Substitutions in an antibody Fv against a TfoX N-terminal domain

The binder covered a surface of strands and loops, edged by a helix, where lysines and arginines lay among aromatic and methionine side chains. This surface belonged to a TfoX N-terminal domain-containing protein from Planctomycetia.

Target sequence: MAYDELLARRVRPFLAGYPGFSEKRMFGGIAYFLDGNWCIGIFKESMVVRVGLEDYEAALQEPHVTPFGSEGRTMRGWVMVDPLGLEDLPAVRAWVERGAAFVETLPPKE

Starting Fv: VH: QVQLQESGPGLVKPSETLSLTCSISGVSISSEEWSWIRQSPGKGLEWIGYINYEGSINYNPSLKSRLTISVDTSKNQFSLKITSVTAADTAVYYCASGDVDKGFALDYWGQGTPVTVSS VL: EIVLTQSPATLSVSPGGRASLSCRASQSVEDDLSWYQQKPGQAPRLVIYGASNRATDISPRFSGSRSGTDFNLTISRMQSGDFAVYFCQQAFGGTYTFGQGTKLEIK

This is the structural model for those sequences.
């Protein structure tokens, strides 16, 4: 699995200013972390956002959002935003901020 | 920091139930994925099953008819039972954490507890 | 079931040398392949996750790589603490499997 480098270039700046930002290849795409907690993923042309279990059902009701799953499992608390939900920068920023808001509630990891 | 410790009887008779507990400290049991793994000279490392961060349980298909994994959140523990044991269940049993931030790689392990199945 | 086949079963390397350990998956596991080091009497220790990412406090002498379903662990400038058994493990298919191990021993 590859990831859309153009999408990654659009998304990365919205996270890079957060304390503890880092990135790694994972699950066949690229994953962005805040203080060691996975926040955002880019897989093909879609963006995965960690919204957490409390926000999960509400996030799934947003347009262009589907469950995220790999390895024969559904990862509840994570949603996939399809390309149509990422067409403009305000939409991308809003999703990134939603994920960051959840992840900042988590204890830091190394 | 995160620590895991297995406990339970080291000797179990054939046809009886093997029962183990993993005690977790330094992190809430509700935050990660938790696995049981065993190791024997004949079979090497074998994954038994996990409980994930949302409370769902998944078992190794080859063992699942004999397995029960359960959680006691008030004690921050999870447990393994294997029924109808045979000599093939003799192994060192480990509990380990599956770190979602590392693709569920097994980041922290207990020290392991040996279990012998013998008459 | 996804089968992981490790080779060689035993690898002899002189201190300061370079080791290359192989793990082949029977079907695609993407990058969801980890490597563990196990010394006698100890639990396994995570070395590499996601095919190529080093775990915390793991020396840059360890590197992991992937080509399709073929995965490699390379250890350069071997030190005494590196002689151990190494296992690969996949977490892709909803069930986890391990390779049979490669024993890395002093030549």
């Amino acid at each position: 699995m590859a990831y859309d480098e153009l999408l990654a270039r659009r998304v990365r700046p919205f996270l890079a200013g957060y304390p503890g930002f880092s990135e790694k290849r994972m699950f066949g795409g690229i994953a962005y972390f805040l203080d060691g907690n996975w926040c955002i993923g880019i897989f093909k042309e879609s963006m995965v956002v960690r919204v957490g279990l409390e926000d999960y059902e509400a996030a799934l009701q947003e347009p262009h959002v589907t469950p995220f799953g790999s390895e024969g499992r559904t990862m509840r608390g994570w949603v996939m935003v399809d390309p149509l939900g990422l067409e403009d920068l305000p939409a991308v920023r809003a999703w990134v901020e939603r994920g960051a808001a959840f992840v900042e509630t988590l204890p830091p990891k190394e | 920091q995160v620590q895991l410790q297995e406990s339970g009887p080291g000797l179990v008779k054939p046809s009886e139930t093997l029962s183990l507990t993993c005690s977790i400290s330094g992190v809430s049991i509700s935050s990660e994925e938790w696995s049981w793994i065993r190791q024997s000279p004949g079979k090497g490392l074998e994954w038994i099953g996990y409980i994930n961060y949302e409370g769902s349980i998944n078992y190794n298909p080859s063992l699942k008819s004999r397995l029960t994994i359960s959680v006691d959140t008030s004690k921050n523990q999870f447990s393994l039972k294997i029924t109808s044991v045979t000599a093939a269940d003799t192994a060192v049993y480990y509990c380990a954490s599956g770190d979602v931030d590392k693709g569920f790689a097994l980041d922290y392990w207990g020290q392991g507890t040996p279990v012998t199945v013998s008459s | 079931e996804i089968v992981l086949t490790q080779s060689p079963a035993t690898l002899s390397v002189s201190p300061g040398g370079r080791a290359s350990l192989s793990c082949r998956a029977s079907q695609s596991v993407e990058d969801d392949l980890s490597w563990y080091q196990q010394k006698p009497g100890q639990a396994p220790r995570l070395v590499i996750y996601g095919a190529s990412n080093r775990a915390t406090d793991i020396s840059p002498r360890f590197s992991g790589s992937r080509s399709g379903t073929d995965f490699n662990l390379t250890i350069s400038r071997m030190q005494s603490g590196d002689f151990a058994v190494y296992f690969c493990q996949q977490a892709f298919g909803g069930t986890y499997t391990f390779g049979q191990g490669t024993k890395l021993e002093i030549k």

All structures and outcomes here were computed, with the effect of each change inferred from a predicted complex rather than measured. Binder residues are marked VH or VL, and all others belong to the target. Numbering runs sequentially along each chain, not by an antibody scheme. Each trial was made from, and compared with, the best design so far.

The first trial, VH D99->G, was predicted to bind far worse. The CDR-H3 aspartate had formed a salt bridge with target K109, whereas glycine kept no steady contact. VH V100 settled against F27 and M75, and VL G94 lost a backbone hydrogen bond to E71. Removing the charge and loosening the loop could both have contributed.

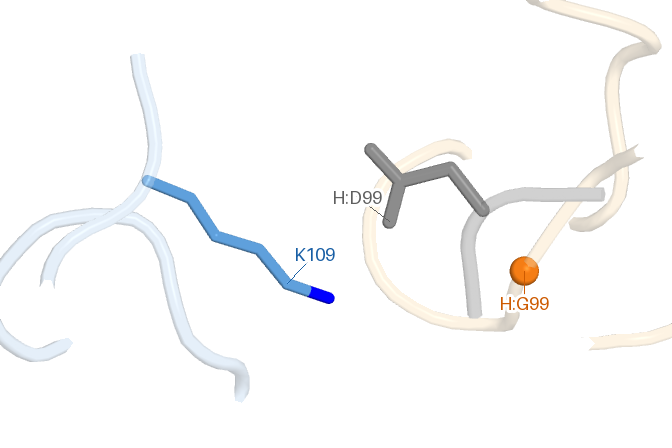
VH D99->G beside target K109, with the old side chain in gray, the new one in orange and target residues in blue. Each close-up shows one of several predicted models, with close polar atoms joined by dashes; the discussion ignores those that don't recur across predictions.

With VH F104->Y + VL N53->Q, predicted affinity decreased. Tyrosine lay against R73 and M75 in CDR-H3's contact patch, as phenylalanine had. In CDR-L2, glutamine traded the asparagine's contact with K24 for a hydrogen bond to the R25 backbone. These contacts did not explain the decline, and neither substitution could be blamed separately.

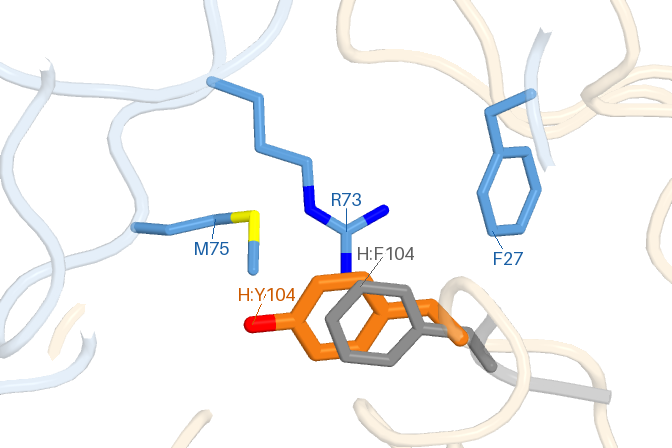
VH F104->Y with target F27, R73 and M75.

VH K102->F, in CDR-H3, left predicted affinity about the same. The lysine had only grazed M26, and the ring found no lasting partner. Elsewhere, VH Y50 gained a hydrogen bond to the G72 backbone, while the VH E32 salt bridge to K109 and the packing of VL Y96 on R73 disappeared. The starting design remained the best so far.

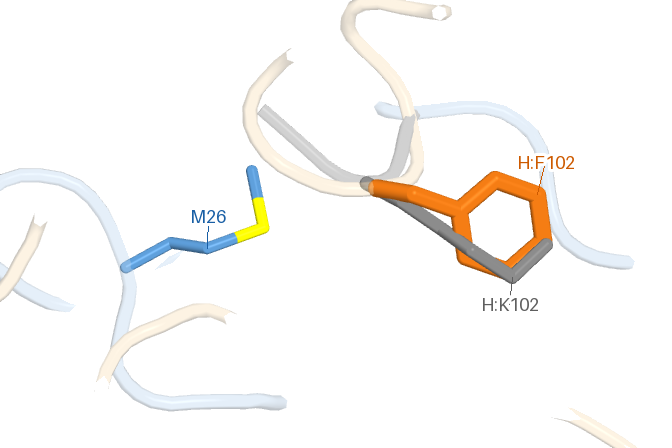
VH K102->F near target M26.

Predicted binding also changed little with VL D31->E in CDR-L1. The longer acid kept the salt bridge to R25 but gave up a hydrogen bond to the G28 backbone, which suggested that this bond was dispensable. The substitution was not retained.

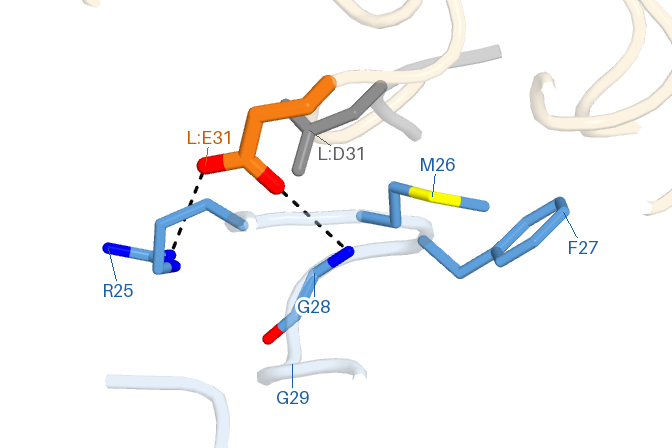
VL D31->E beside the target stretch from R25 to G29.

VH E54->S + VL D32->E was predicted to bind better. In CDR-H2, serine still rested against target L53 and R76, though the glutamate's salt bridge to R76 was gone. In CDR-L1, the new glutamate lay against F27, as the aspartate had, and VL G94 lost its backbone bond to E71. A smaller residue may have fitted better beside R76, or a longer one may have covered F27 better, but the trial could not separate these ideas. Both substitutions were carried forward into the best design so far.

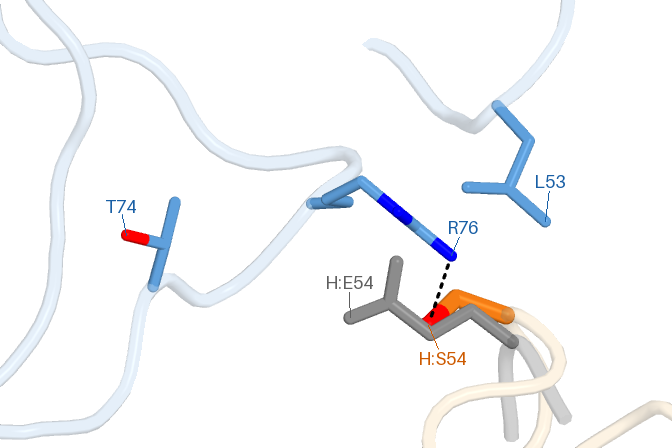
VH E54->S with target L53, T74 and R76.

After VH E32->S, predicted affinity fell sharply. This CDR-H1 glutamate had paired with K109, and serine has neither its charge nor its reach. The variant could not be placed confidently on the target. Since the same bridge had vanished harmlessly with VH K102->F, the acid may have mattered for general electrostatic attraction or loop shape as well.

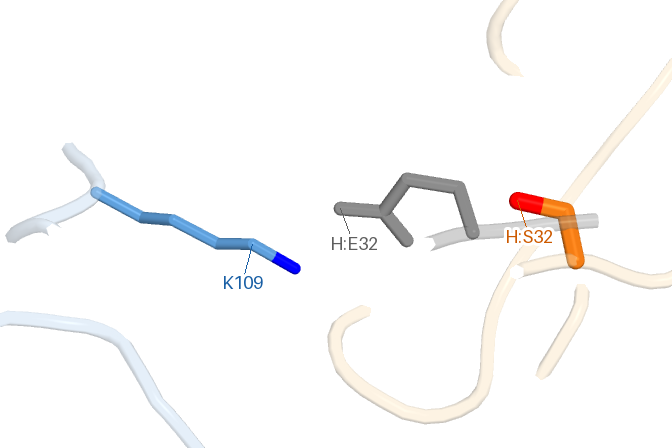
VH E32->S near target K109.

The next trial, VH S54->T, was predicted to bind much worse. Serine had touched both L53 and R76 of the target, but threonine kept only the L53 contact. The longer glutamate had been accommodated here, so size alone was an unlikely cause. Branching next to the backbone may have been awkward for this CDR-H2 turn.

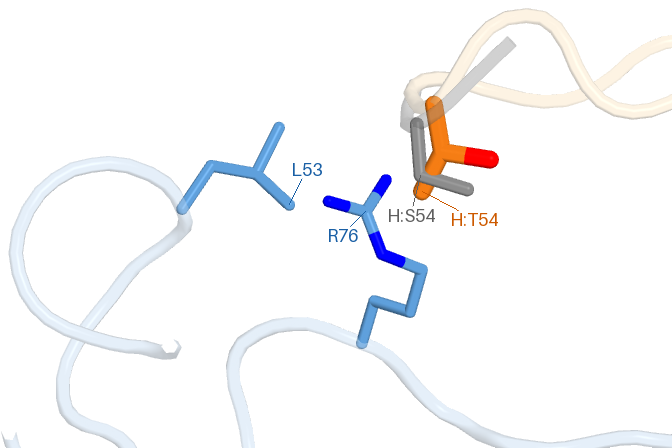
VH S54->T with target L53 and R76.

VH K102->N lowered predicted affinity. The lysine had no steady partner in this design, and asparagine merely brushed K24. Nearby, VH V100 came to lie against F27, W38 and M75, and VH E32 lost its bridge to K109. The cost may have come indirectly, through a shift in CDR-H3, although phenylalanine had been tolerated here in the starting design.

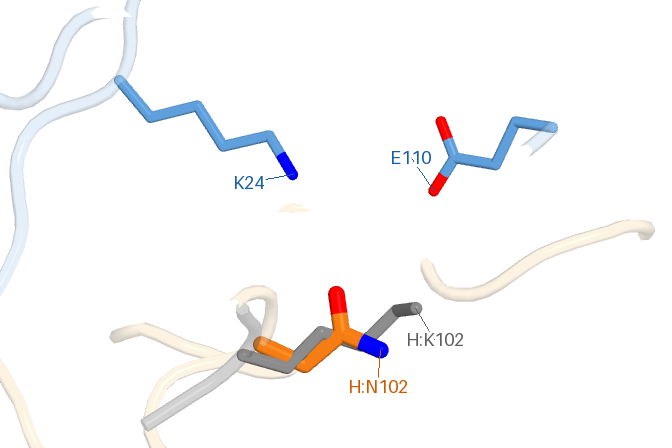
VH K102->N with target K24 and E110.

VH D99->G was then tried on the updated design, and predicted affinity again dropped steeply. Glycine offered nothing in place of the salt bridge to K109. VH V100 gained contact with W38 and M75, and VH F104 with F27, while VL Y96 stopped packing against R73. In both backgrounds, extra nonpolar contact apparently failed to make up for the aspartate.

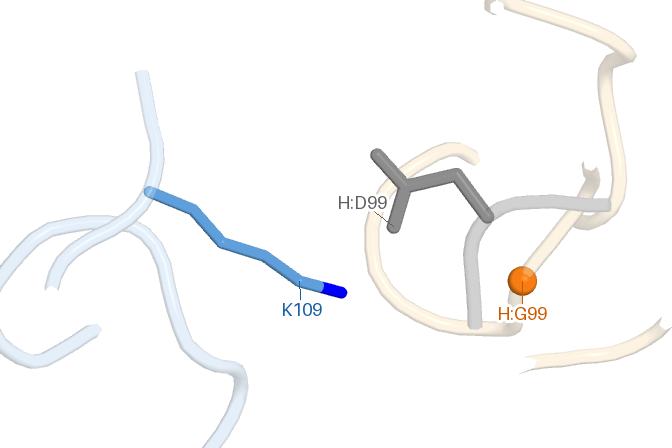
VH D99->G in the updated design, with target K109.

The pair VH Y53->L + VH F104->Y was predicted to bind far worse. The CDR-H2 tyrosine had leaned on target L53 and hydrogen-bonded to the R76 backbone, while the phenylalanine had covered R73 and M75. No reliable arrangement emerged for the variant. Leucine cannot make a side-chain hydrogen bond, a plausible cost, but VH F104->Y had also appeared in an earlier unfavorable pair and may have contributed.

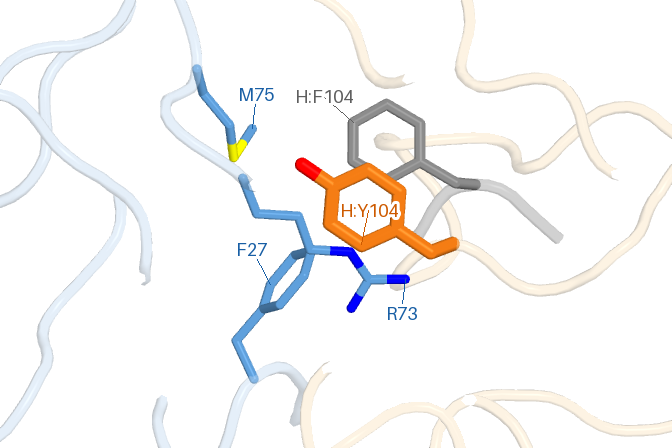
VH F104->Y, from the paired substitution, with target F27, R73 and M75.

VL N53->E made essentially no difference to predicted affinity and was not kept. Asparagine and glutamate alike only skimmed K24 and R25. Placing an acid near basic residues seemed to achieve little when no salt bridge formed.

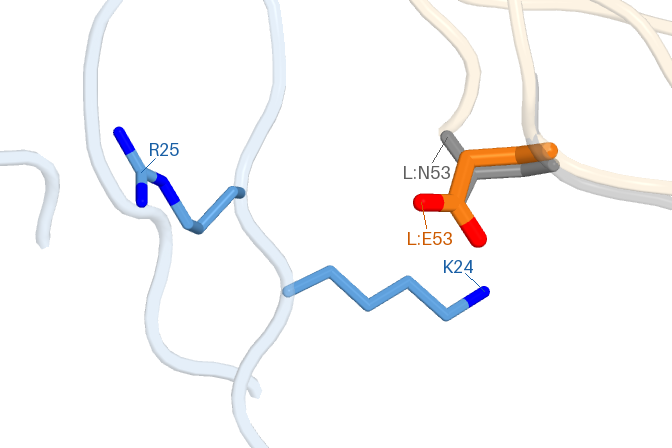
VL N53->E near target K24 and R25.

In CDR-L3, VL F92->Q + VL Y96->I brought a large decrease in predicted affinity. Phenylalanine had rested on S70, where glutamine made no steady contact. Tyrosine had both packed against R73 and hydrogen-bonded to it, whereas isoleucine hardly reached it. VH V100 gained contact with W38. Aromatic faces suit the flat end of an arginine, so losing the tyrosine was a plausible cause, though its share was not isolated.

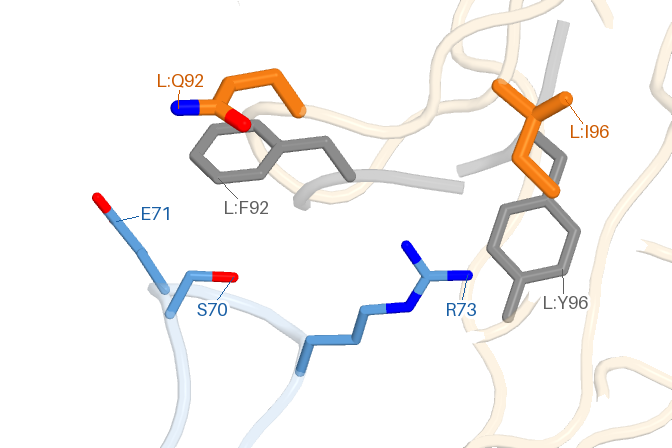
VL F92->Q + VL Y96->I with target S70, E71 and R73.

VH S54->W + VH D101->Y was predicted to bind much worse, and its placement was uncertain. The serine had sat against target L53 and R76. The CDR-H3 aspartate had touched N37 and K109, accepted a hydrogen bond from the W38 backbone, and formed salt bridges with R50 and K109. Tyrosine removed the charge from this polar site, and either large ring could have crowded the interface.

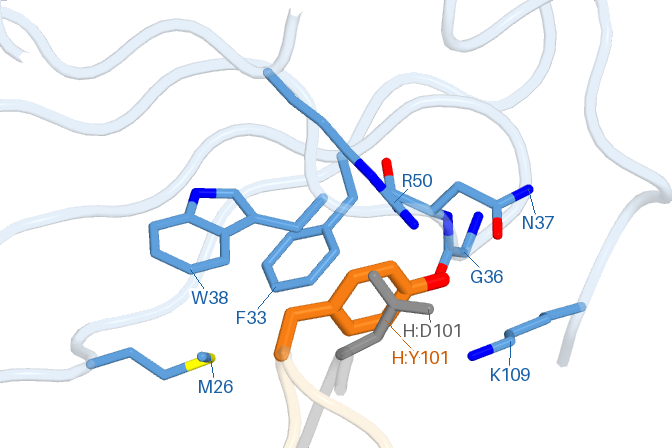
VH D101->Y, with the variant laid onto the earlier design's pose, among target N37, W38, R50 and K109.

Predicted affinity decreased greatly with VH G103->R + VL Y49->G, which also gave no dependable pose. The CDR-H3 glycine had been barely within reach of F27, and the framework tyrosine had hydrogen-bonded to K24. Arginine brought bulk and positive charge toward a basic surface, while the new glycine removed a ring and its hydroxyl. Either change might have been responsible.

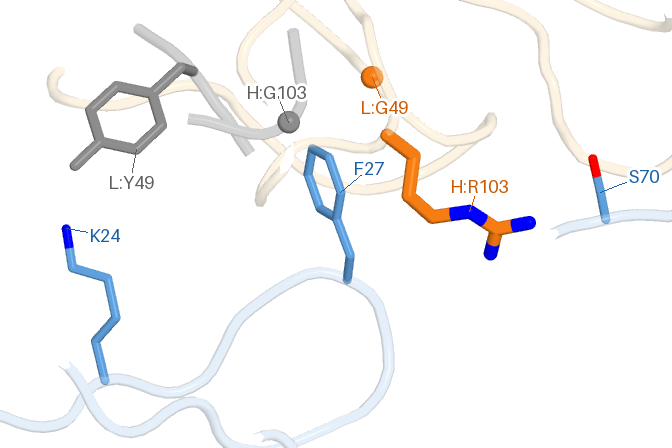
VH G103->R + VL Y49->G with target K24, F27 and S70.

VH E33->Q, in CDR-H1, was predicted to bind worse. Glutamine has nearly the shape of glutamate but no charge, and the salt bridge to R73 gave way to no steady contact. VH F104 and VL Y96 also lost their hold on R73, although VL D31 gained a hydrogen bond to the F27 backbone. The acid probably held the arginine where those rings could meet it.

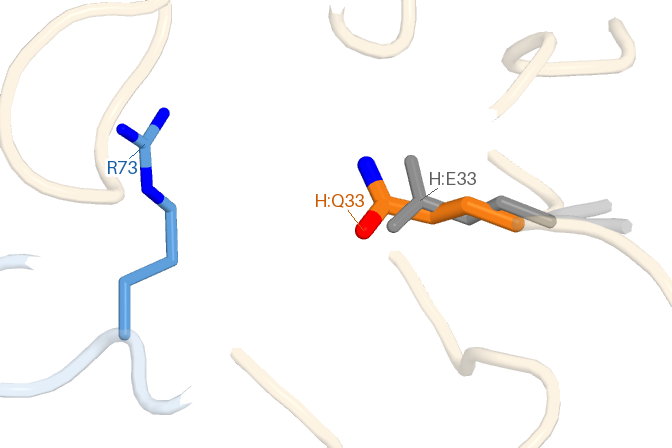
VH E33->Q beside target R73.

With VL E32->Y, predicted affinity increased. This CDR-L1 position contacted target F27 before and after, so the difference probably lay in the quality of the contact. Aspartate and glutamate had each set a charge beside a nonpolar ring, whereas tyrosine offered a broad aromatic face that is easier to bury. The variant became the best design so far.

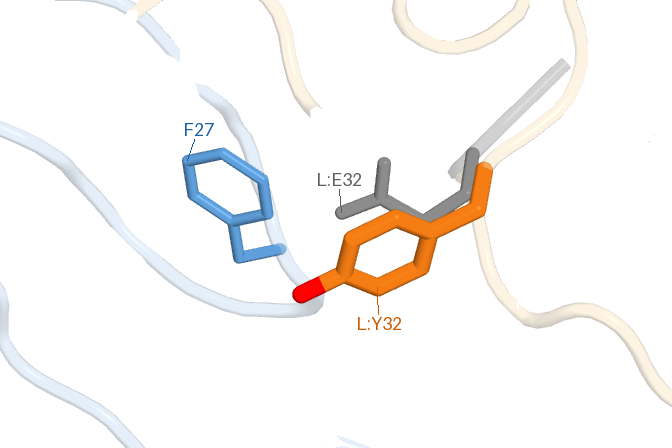
VL E32->Y against target F27.

VH D101->L was predicted to bind far worse, with no trustworthy pose. Leucine is close to aspartate in shape, but it can neither pair with R50 and K109 nor accept the W38 backbone hydrogen bond. Made alone, this substitution showed the importance of the position more clearly than the earlier pair had, and suggested that the site needed a carboxylate.

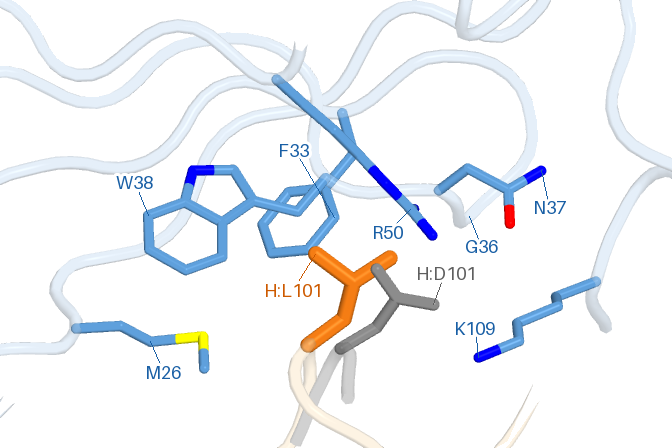
VH D101->L, with the variant laid onto the earlier design's pose, among target N37, W38, R50 and K109.

VL G94->Y, in CDR-L3, reduced predicted affinity. Glycine had lightly touched E71, G72 and R73, and tyrosine only grazed E71. A backbone hydrogen bond to S70 passed from VL G93 to VL F92, hinting that the loop had shifted to accommodate a ring that gained it little.

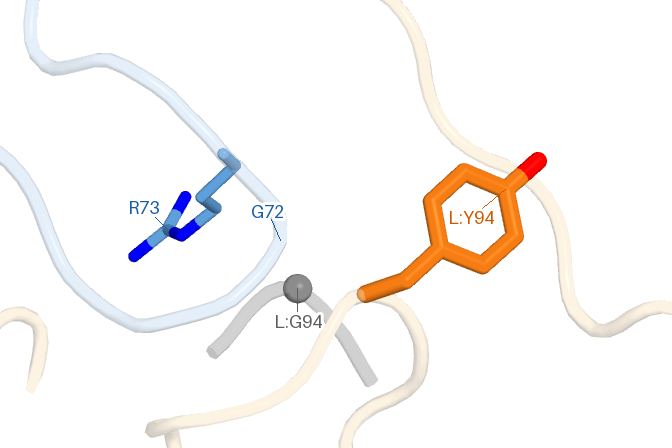
VL G94->Y near target G72 and R73.

The best design overall was therefore the one produced by VL E32->Y. It differed from the start by VH E54->S + VL D32->Y, had a confidently modelled interface, and was predicted to bind far better than the starting Fv.

Final Fv: VH: QVQLQESGPGLVKPSETLSLTCSISGVSISSEEWSWIRQSPGKGLEWIGYINYSGSINYNPSLKSRLTISVDTSKNQFSLKITSVTAADTAVYYCASGDVDKGFALDYWGQGTPVTVSS VL: EIVLTQSPATLSVSPGGRASLSCRASQSVEDYLSWYQQKPGQAPRLVIYGASNRATDISPRFSGSRSGTDFNLTISRMQSGDFAVYFCQQAFGGTYTFGQGTKLEIK

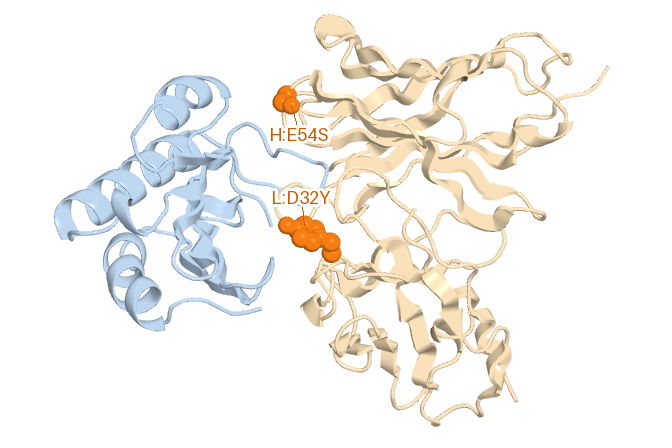
The whole final complex, with the target in pale blue, the binder in pale orange and the side chains that differ from the start as orange spheres.

The predictions favored a binder that met this target's basic residues with well-placed acids. VH D101 faced R50, K109 and the W38 backbone, VH E32 and VH D99 paired with K109, and VH E33 held R73. Every neutral replacement tried at these positions lowered predicted affinity. Charge was not needed everywhere, however: the salt bridge to R76 was dispensable, and an acid at VL 53 added nothing.

Around these acids, the predictions favored aromatic side chains, most clearly tyrosine at VL 32 against F27. The final interface also used VH F104 and VL Y96 at R73, VH Y53 at target L53 and R76, VL F92 at S70 and E71, and VL Y49 at K24 and M26, though these were changed only in pairs. Serine at VH 54 and glycine at VL 94 were the preferred residues among those tried. The changes to avoid, by these predictions, were neutralizing the VH acids that met R50, R73 and K109, putting threonine at VH 54 or asparagine at VH 102, and adding a bulky ring at VL 94.